# Reviewing a minibinder for a Puccinia DUF7143 protein

A lysine stands out at this site, projecting from a helix of the target, the DUF7143 domain-containing protein of Puccinia graminis f. sp. tritici. All structures here are computed, and every effect on binding is a prediction rather than a measurement.

Target: MPSQKLISLFLILTLQFSANIVRCQAPCYLSSSFPLPRDVIAPPEVTCDNTNIFANIPDVIFNGLRFSQINFQTSGVAQGLTPLGYAIATFSAGNQNPEFIQTAGKLYTAVNAALRSRGERDILKQLKVVDFFIASQNDAIKGPDGKSGQLRNLKKVRKNCSKANCTGLELKTIKLKIKELETV

Starting binder: MKDKDKDKDDDKDEMKAKILLMFQELMKKIRKVAQKESEKNGDPKAQIQFQEAAQKIMAEFLKFLR

Predicted starting complex, target first:
Amino acid sequence: MPSQKLISLFLILTLQFSANIVRCQAPCYLSSSFPLPRDVIAPPEVTCDNTNIFANIPDVIFNGLRFSQINFQTSGVAQGLTPLGYAIATFSAGNQNPEFIQTAGKLYTAVNAALRSRGERDILKQLKVVDFFIASQNDAIKGPDGKSGQLRNLKKVRKNCSKANCTGLELKTIKLKIKELETV
Amino acid sequence: MKDKDKDKDDDKDEMKAKILLMFQELMKKIRKVAQKESEKNGDPKAQIQFQEAAQKIMAEFLKFLR
């Protein structure tokens, strides 16, 4: 019976060692230049491409969708839209496939982390508005269970509008939705 | 004062924002129709076409309202 206790201890130690090695591997889109804030998620399931999007960040892929296909700086600017205008048009839960909105949210979360890991601030100010809006729409998809998250994320959109060129129309639309959610 | 001028601009944008929110509810109804047609026919084409068109329509409507 001593050999079973020794084997079990060895297996426990090897499992702990292996878990630590996996945790040391950073996602491909992160830089080691700056630590991520504790509340910033870096999705491990997002993969990278050879093509750069901005700030020396590789394009990111999840569920067959590339960030470059939904990039507010290219697609949104080509349509003459602000970051929030592009988000409203592209990621609103009512008129888009829920799986698309969920996939887009994962990609934007990854790029948010990628920008923060590089200490990038100018693109980040604008991307945060898009990222928080997508998060609010993913919360809306959950129905009543998502109401508190939706409200929290819409308030983050409102807070960051002054740094992201939101129009008066866009800001008022967010404010009206917040008021609606706060009214029983 | 400054707050009073902001209230005046806020009122103009409130009407436009209400119109935008109403338009989103219309688009939601149309999406549901497109989804049912795709399910009925076993063909995702109508739903995909609606999603692509909806983004463009919403983008143009936002620019029209601002």

The binder's first helix crosses that lysine, target Lys172, and reaches the target's Ser92 to Asn97 loop. Its second helix runs from this loop toward target Gln79 and Leu81. The binder has 66 residues, so higher numbers always belong to the target. Each variant is compared with the parent sequence, the best design so far, and only improvements carry forward.

## Ala59 to Asn

Binder Ala59 rests against target Leu81. With Asn, predicted binding is far weaker than in the parent sequence. Asn still meets Leu81, but hydrogen bonds from binder Gln51 to Gln96 and Gln55 to Gln79 disappear. A larger polar group may fit poorly beside the leucine.

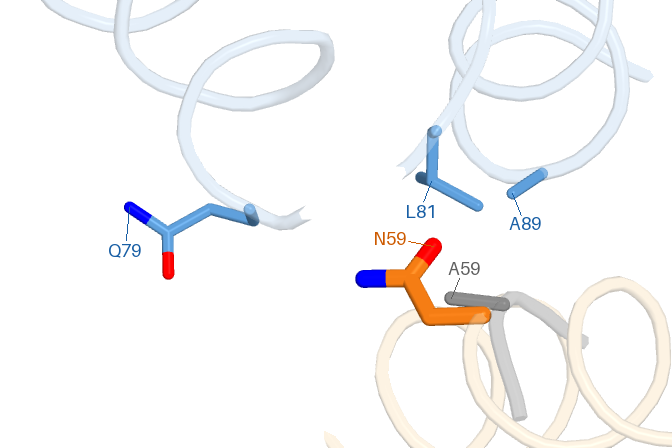
Ala59 to Asn near Gln79, Leu81 and Ala89, with the old side chain gray, the new one orange and target residues blue. In every panel, a dashed line is a polar contact in that particular model; the text goes by what most predictions agree on, which may be fewer bonds.

## Ala59 to Gly

This substitution removes the methyl group touching target Leu81. My guess is that binding stays about the same. Gly only grazes Leu81 and Ala89, suggesting that smallness matters more here than the contact.

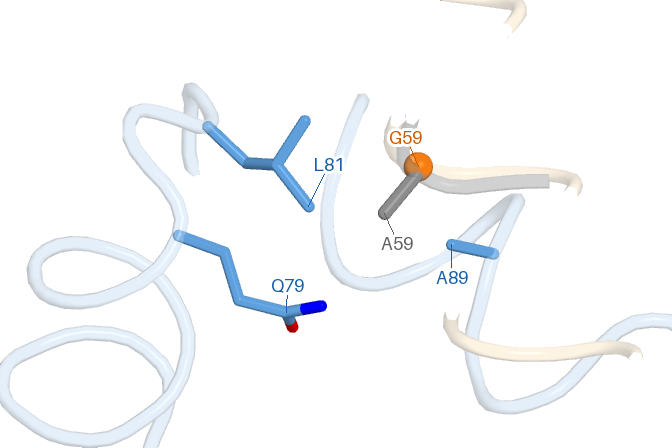
Ala59 to Gly beside target Gln79, Leu81 and Ala89.

## Gln55 to Arg

Binder Gln55 hydrogen-bonds to target Gln79 and Thr90 and touches Ala89. Against the parent sequence, Arg likely ties on binding. It lies against Thr90, Gln96 and Phe100 and hydrogen-bonds to Gln96, apparently an even trade.

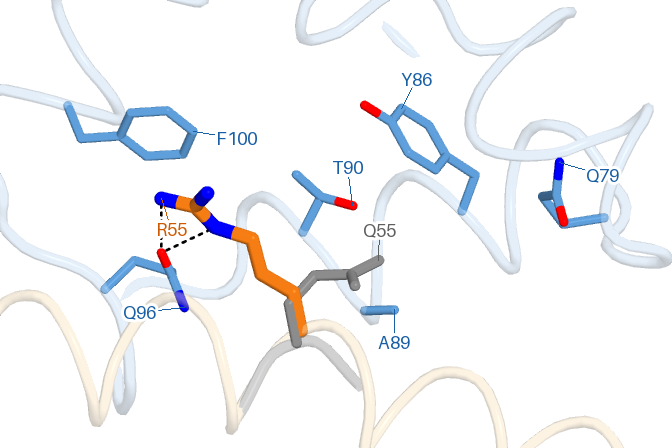
Gln55 to Arg among target Gln79, Thr90, Gln96 and Phe100.

## Lys18 to Gly

Binder Lys18 scarcely reaches target Leu176. One would expect the Gly variant to bind about as tightly as the parent sequence. Its contact is equally marginal, so this side chain probably contributes little.

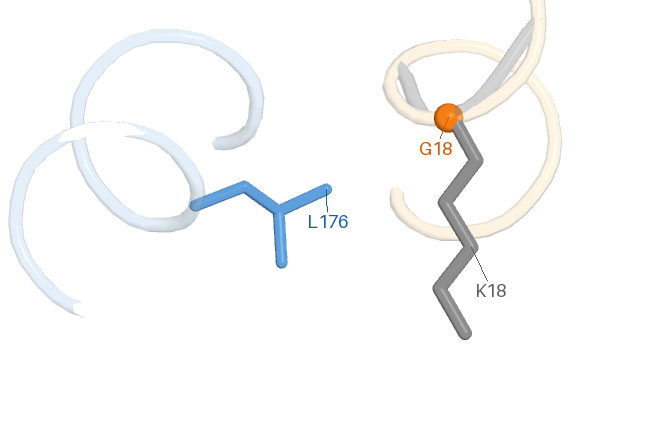
Lys18 to Gly near target Leu176.

## Asp13 to Val, Glu14 to Gln, Lys16 to Leu, Gln24 to Thr

Binder Asp13 touches target Gly168, Leu169 and Lys172, while Glu14 forms a salt bridge with Lys172. Lys16 brushes Leu169, and Gln24 hydrogen-bonds to Ser92. This set is predicted to underperform the parent sequence by a wide margin.

Val13 keeps only Lys172, Gln14 exchanges the salt bridge for a hydrogen bond, Leu16 stays peripheral and Thr24 loses Ser92. These losses may add up, but none is isolated.

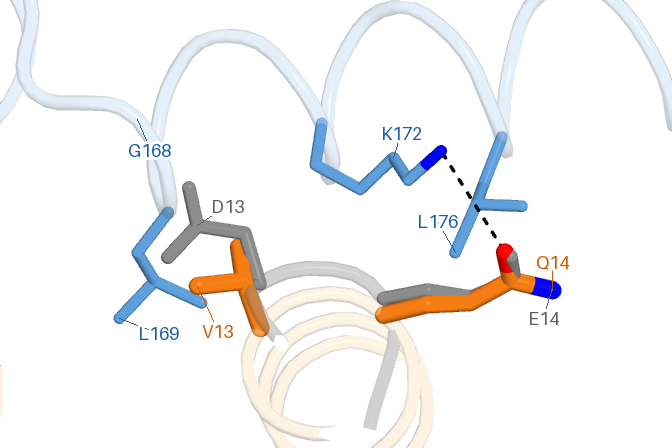
Asp13 to Val and Glu14 to Gln beside target Gly168, Leu169, Lys172 and Leu176.

## Gln51 to Glu

Binder Gln51 makes a backbone hydrogen bond to target Gln96 and touches Asn97. With Glu, the binder shows a predicted gain in affinity, and this variant becomes the parent sequence. Glu keeps both contacts and also rests against Gln96, although binder Arg31 loses its bond to Gly94. The added packing or the negative charge may help.

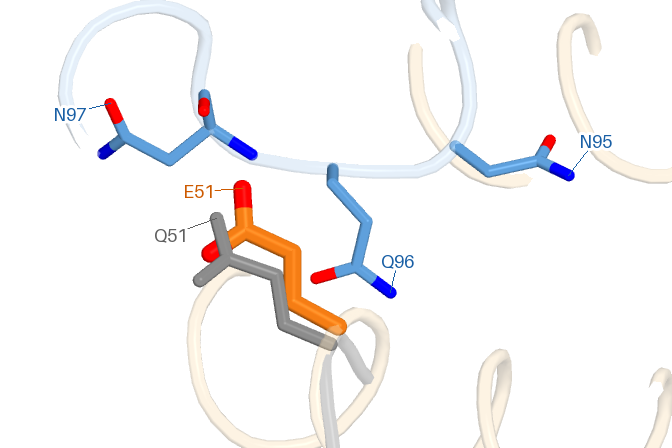
Gln51 to Glu beside target Asn95, Gln96 and Asn97.

## Leu20 to Val, Gln55 to Phe, Leu65 to Ala, Arg66 to Gln

Binder Leu20 meets target Thr173 and Leu65 grazes Leu169. Gln55 hydrogen-bonds to Gln79 and Thr90, and Arg66 to the Gly80 backbone. Modelled binding in this variant is much weaker than in the parent sequence.

Val20 and Ala65 keep similar contacts, while Phe55 lies against Gln79, Ala89 and Thr90, and Gln66 against Thr167. Hydrogen bonds vanish at binder positions 51, 55 and 66, plausibly a collective cost.

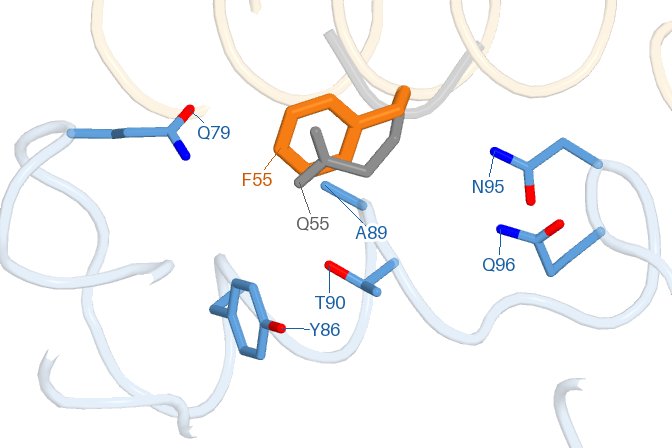
Gln55 to Phe among target Gln79, Ala89 and Thr90.

## Asp13 to Ile, Gln24 to Asn, Glu51 to Asp, Leu62 to Ile

Binder Asp13 touches target Gly168 and Leu169, Gln24 bonds to Ser92, Glu51 engages Gln96 and Asn97, and Leu62 covers Gly85 and Ile88. My guess is that this set strengthens binding, and all four substitutions enter the parent sequence.

Ile13 leans on Lys172, Asn24 hydrogen-bonds to Asn95, Asp51 keeps the backbone bond to Gln96, and Ile62 meets Ile88 and Ala89. Binder Asp10 and Glu14 lose their salt bridges to Lys172. A better overall fit may outweigh that loss, though no single substitution can take credit.

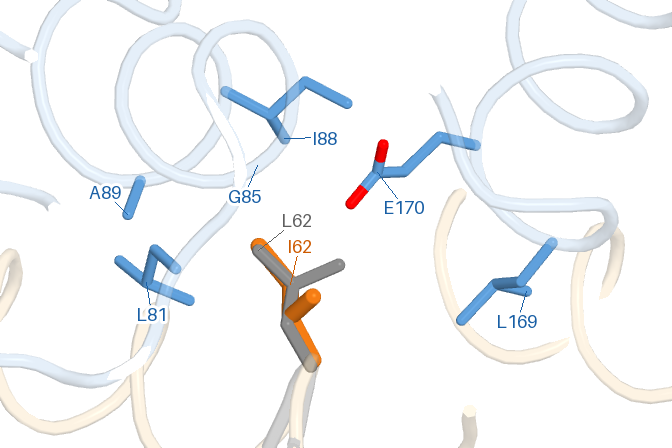
Leu62 to Ile among target Gly85, Ile88 and Ala89.

## Ala17 to Leu, Leu21 to His, Lys63 to Thr, Leu65 to Phe

Binder Ala17 sits against target Lys172 and Thr173, and Leu21 against Thr173 and Leu176. Lys63 bonds to the Gln79 backbone, and Leu65 skims Leu169. Against the parent sequence, this set likely loses heavily on binding.

The variant cannot be placed reliably on the target, so its contacts are unknown. Crowding at position 17 and polarity at 21 are possible causes.

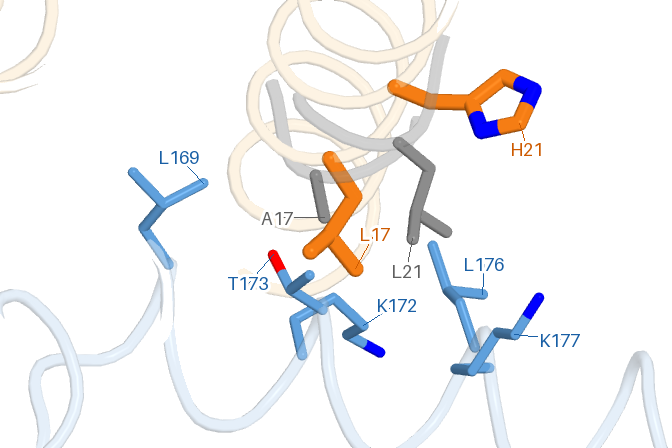
Ala17 to Leu and Leu21 to His, overlaid on the parent's pose, near target Lys172, Thr173 and Leu176.

## Gln55 to Arg in the updated parent sequence

Binder Gln55 still hydrogen-bonds to target Gln79 and Thr90. One would expect the Arg variant to bind about as tightly as the parent sequence. Arg again bonds to Gln96 and reaches Phe100, which may offset the bonds it gives up.

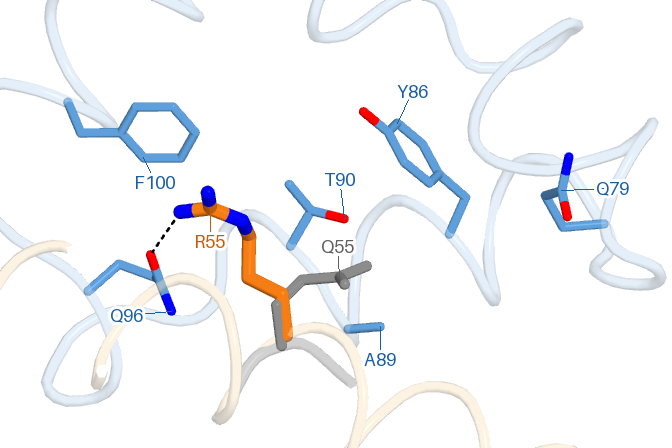
Gln55 to Arg beside target Gln79, Thr90, Gln96 and Phe100.

## Asn24 to His, Met27 to His, Arg31 to Gln, Ala59 to Met

Binder Asn24 bonds to target Asn95, Met27 grazes it, and Arg31 lies along Asn95 and Gln96. Ala59 lightly touches Gln79, Leu81 and Ala89. This set is predicted to underperform the parent sequence.

His24, His27 and Gln31 all engage Asn95, and Met59 presses on the alanine's former neighbours. Binder Gln55 loses its bond to Gln79 and Lys63 its packing there. Crowding by Met is plausible but is not tested alone.

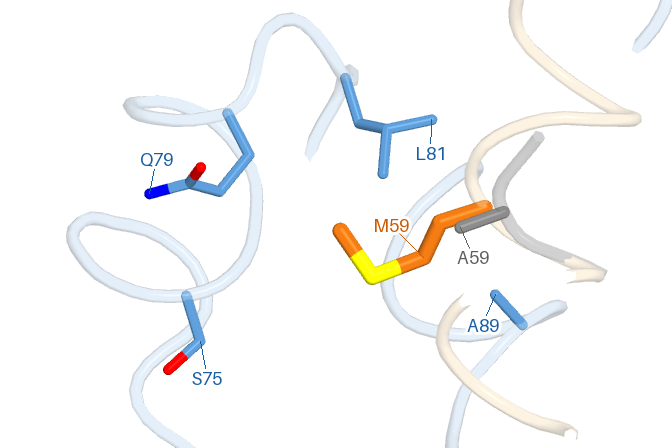
Ala59 to Met among target Gln79, Leu81 and Ala89.

## Ala54 to Ser

Binder Ala54 just reaches target Asn95 and Gln96. With Ser, computed affinity is roughly level with the parent sequence. The contacts stay faint, and the hydroxyl apparently finds no target partner.

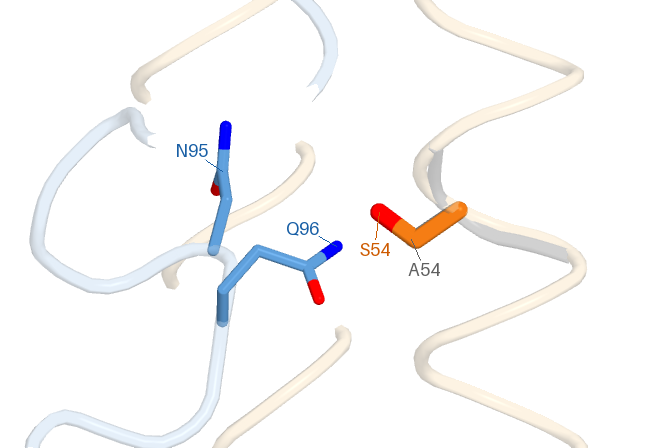
Ala54 to Ser near target Asn95 and Gln96.

## Glu14 to Arg, Arg31 to Lys, Lys56 to Tyr, Leu65 to Gln

Binder Glu14 touches target Lys172 and Leu176, and Arg31 touches Asn95 and Gln96. Lys56 brushes Gln79, as Leu65 does Leu169. Predicted binding in this variant is far weaker than in the parent sequence.

Arg14 brings positive charge close to Lys172 and Lys179, Lys31 keeps only Asn95, Tyr56 makes no lasting contact, and Gln65 meets Leu169. Repulsion is a likely contributor, though the substitutions cannot be separated.

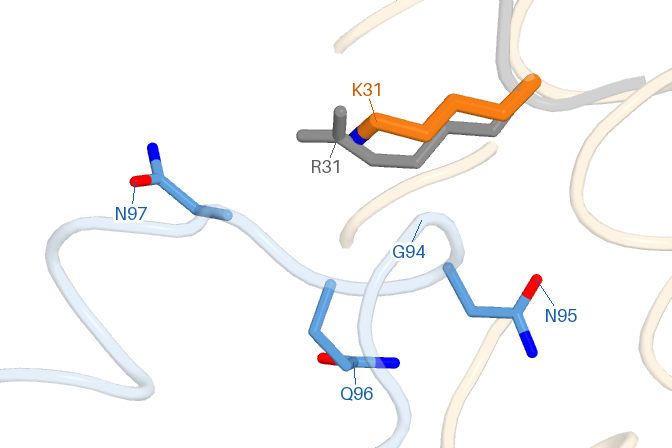
Arg31 to Lys beside target Gly94, Asn95, Gln96 and Asn97.

## Asp51 to Tyr

Binder Asp51 makes a backbone hydrogen bond to target Gln96. My guess is that Tyr weakens binding. It keeps that bond and adds packing from Asn95 to Asn97, while binder Arg31 leaves Gln96. Extra packing apparently cannot replace the negative charge.

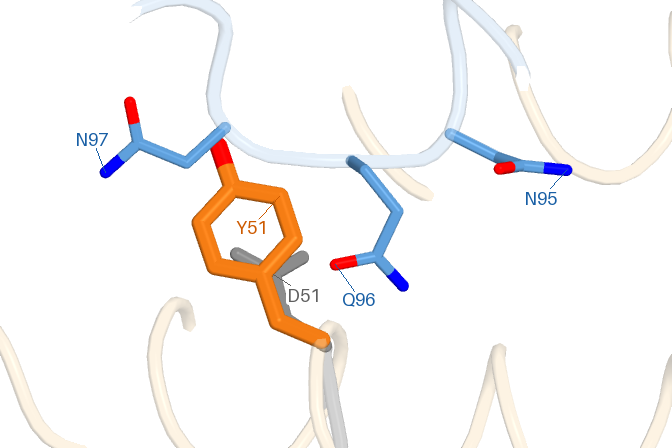
Asp51 to Tyr beside target Asn95, Gln96 and Asn97.

## Glu14 to Asp

Binder Glu14 rests on target Lys172 and Leu176. Against the parent sequence, Asp likely ties on binding. The shorter acid forms a salt bridge with Lys172 but gives up Leu176, changes that may cancel.

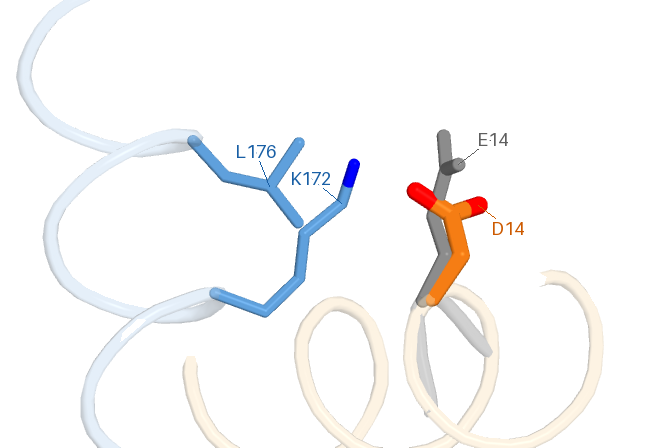
Glu14 to Asp near target Lys172 and Leu176.

## Lys6 to Met

Binder Lys6 has no stable contact with the target. One would expect the Met variant to bind about as tightly as the parent sequence. Met finds no partner either, presumably because it lies outside the interface.

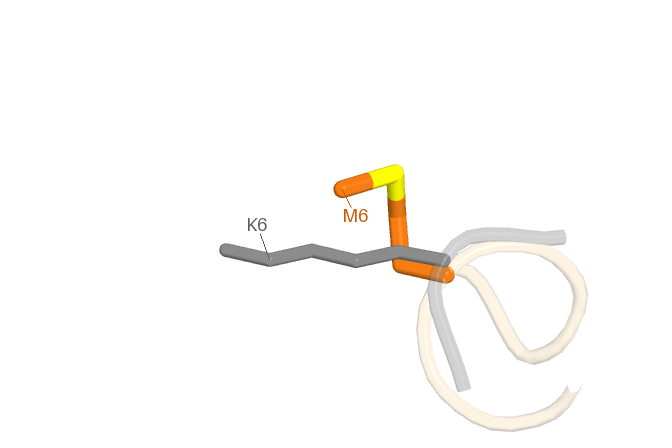
Lys6 to Met, with no target residue near enough to draw.

## Arg66 to Asn

Binder Arg66 hydrogen-bonds to the backbone of target Gly80. The Asn variant is predicted to roughly match the parent sequence. It bonds to Thr167 instead, suggesting that the chain's end can use either partner.

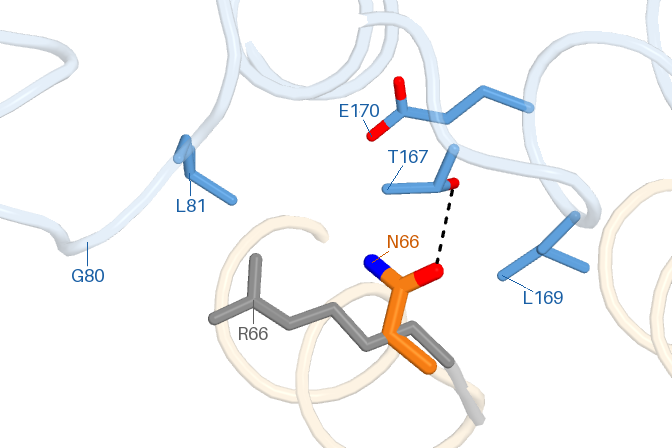
Arg66 to Asn near target Gly80, Leu81 and Thr167.

## Asp51 to Ser

Binder Asp51 holds target Gln96 through a backbone hydrogen bond. With Ser, the binder shows a predicted loss in affinity. That bond survives, but binder Lys28 loses its backbone bond to Asn95 while other contacts appear elsewhere. As with Tyr, the missing charge may matter, although the contacts reveal no charged partner to explain it.

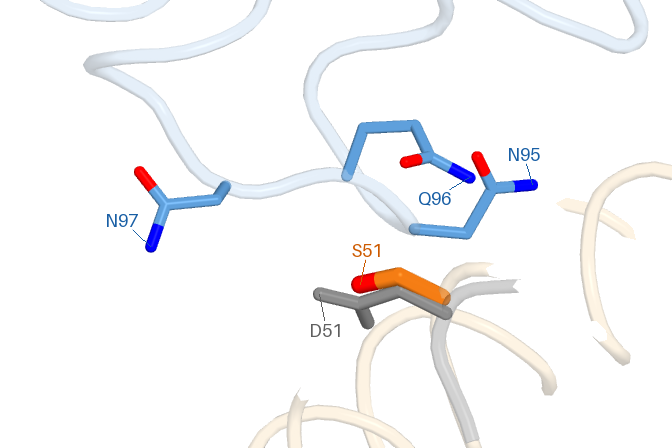
Asp51 to Ser beside target Asn95, Gln96 and Asn97.

## The resulting design

Best design overall: MKDKDKDKDDDKIEMKAKILLMFNELMKKIRKVAQKESEKNGDPKAQIQFDEAAQKIMAEFIKFLR

Relative to the start, it carries Asp13 to Ile, Gln24 to Asn, Gln51 to Asp (by way of Glu) and Leu62 to Ile. It is predicted to bind better than the starting binder, with a confidently modelled interface.

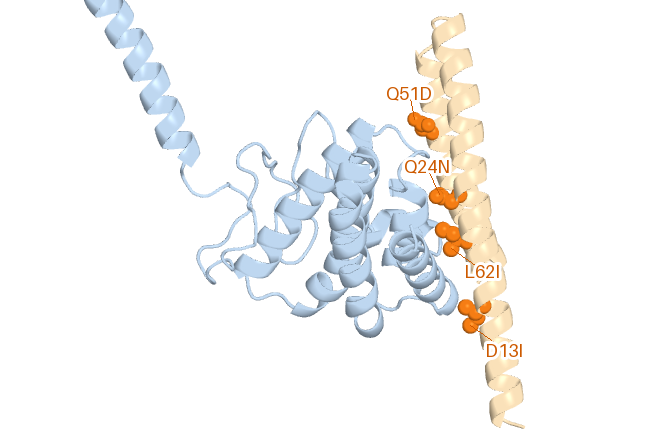
The final complex, with the target pale blue, the binder pale orange and side chains that differ from the start as orange spheres.

## What this target wants

Beside the target's Asn95 to Asn97 stretch, the predictions favor an acid at binder position 51: Glu beats Gln, and Asp beats Tyr and Ser. Binder Asn24, Lys28 and Arg31 line the same loop with polar side chains.

Along target Lys172, Thr173 and Leu176, the favored design presents nonpolar Ile13, Ala17, Leu20 and Leu21, with Glu or Asp at 14. Binder Met58 and Ile62 together cover target Ile88 and Ala89, and Lys63 bonds to the Gln79 backbone. Apart from position 14, these choices are not tested singly. Position 55 accepts Gln or Arg, both hydrogen-bond donors, and position 59 suits Ala or Gly. Single substitutions at 6, 18, 54 and 66 make little predicted difference.

The predictions argue against Asn at 59 and against removing the acid at 51. Less certainly, because the evidence comes from combined substitutions, they disfavor positive charge at 14, bulk at 17 or 59, His at 21 and Phe at 55.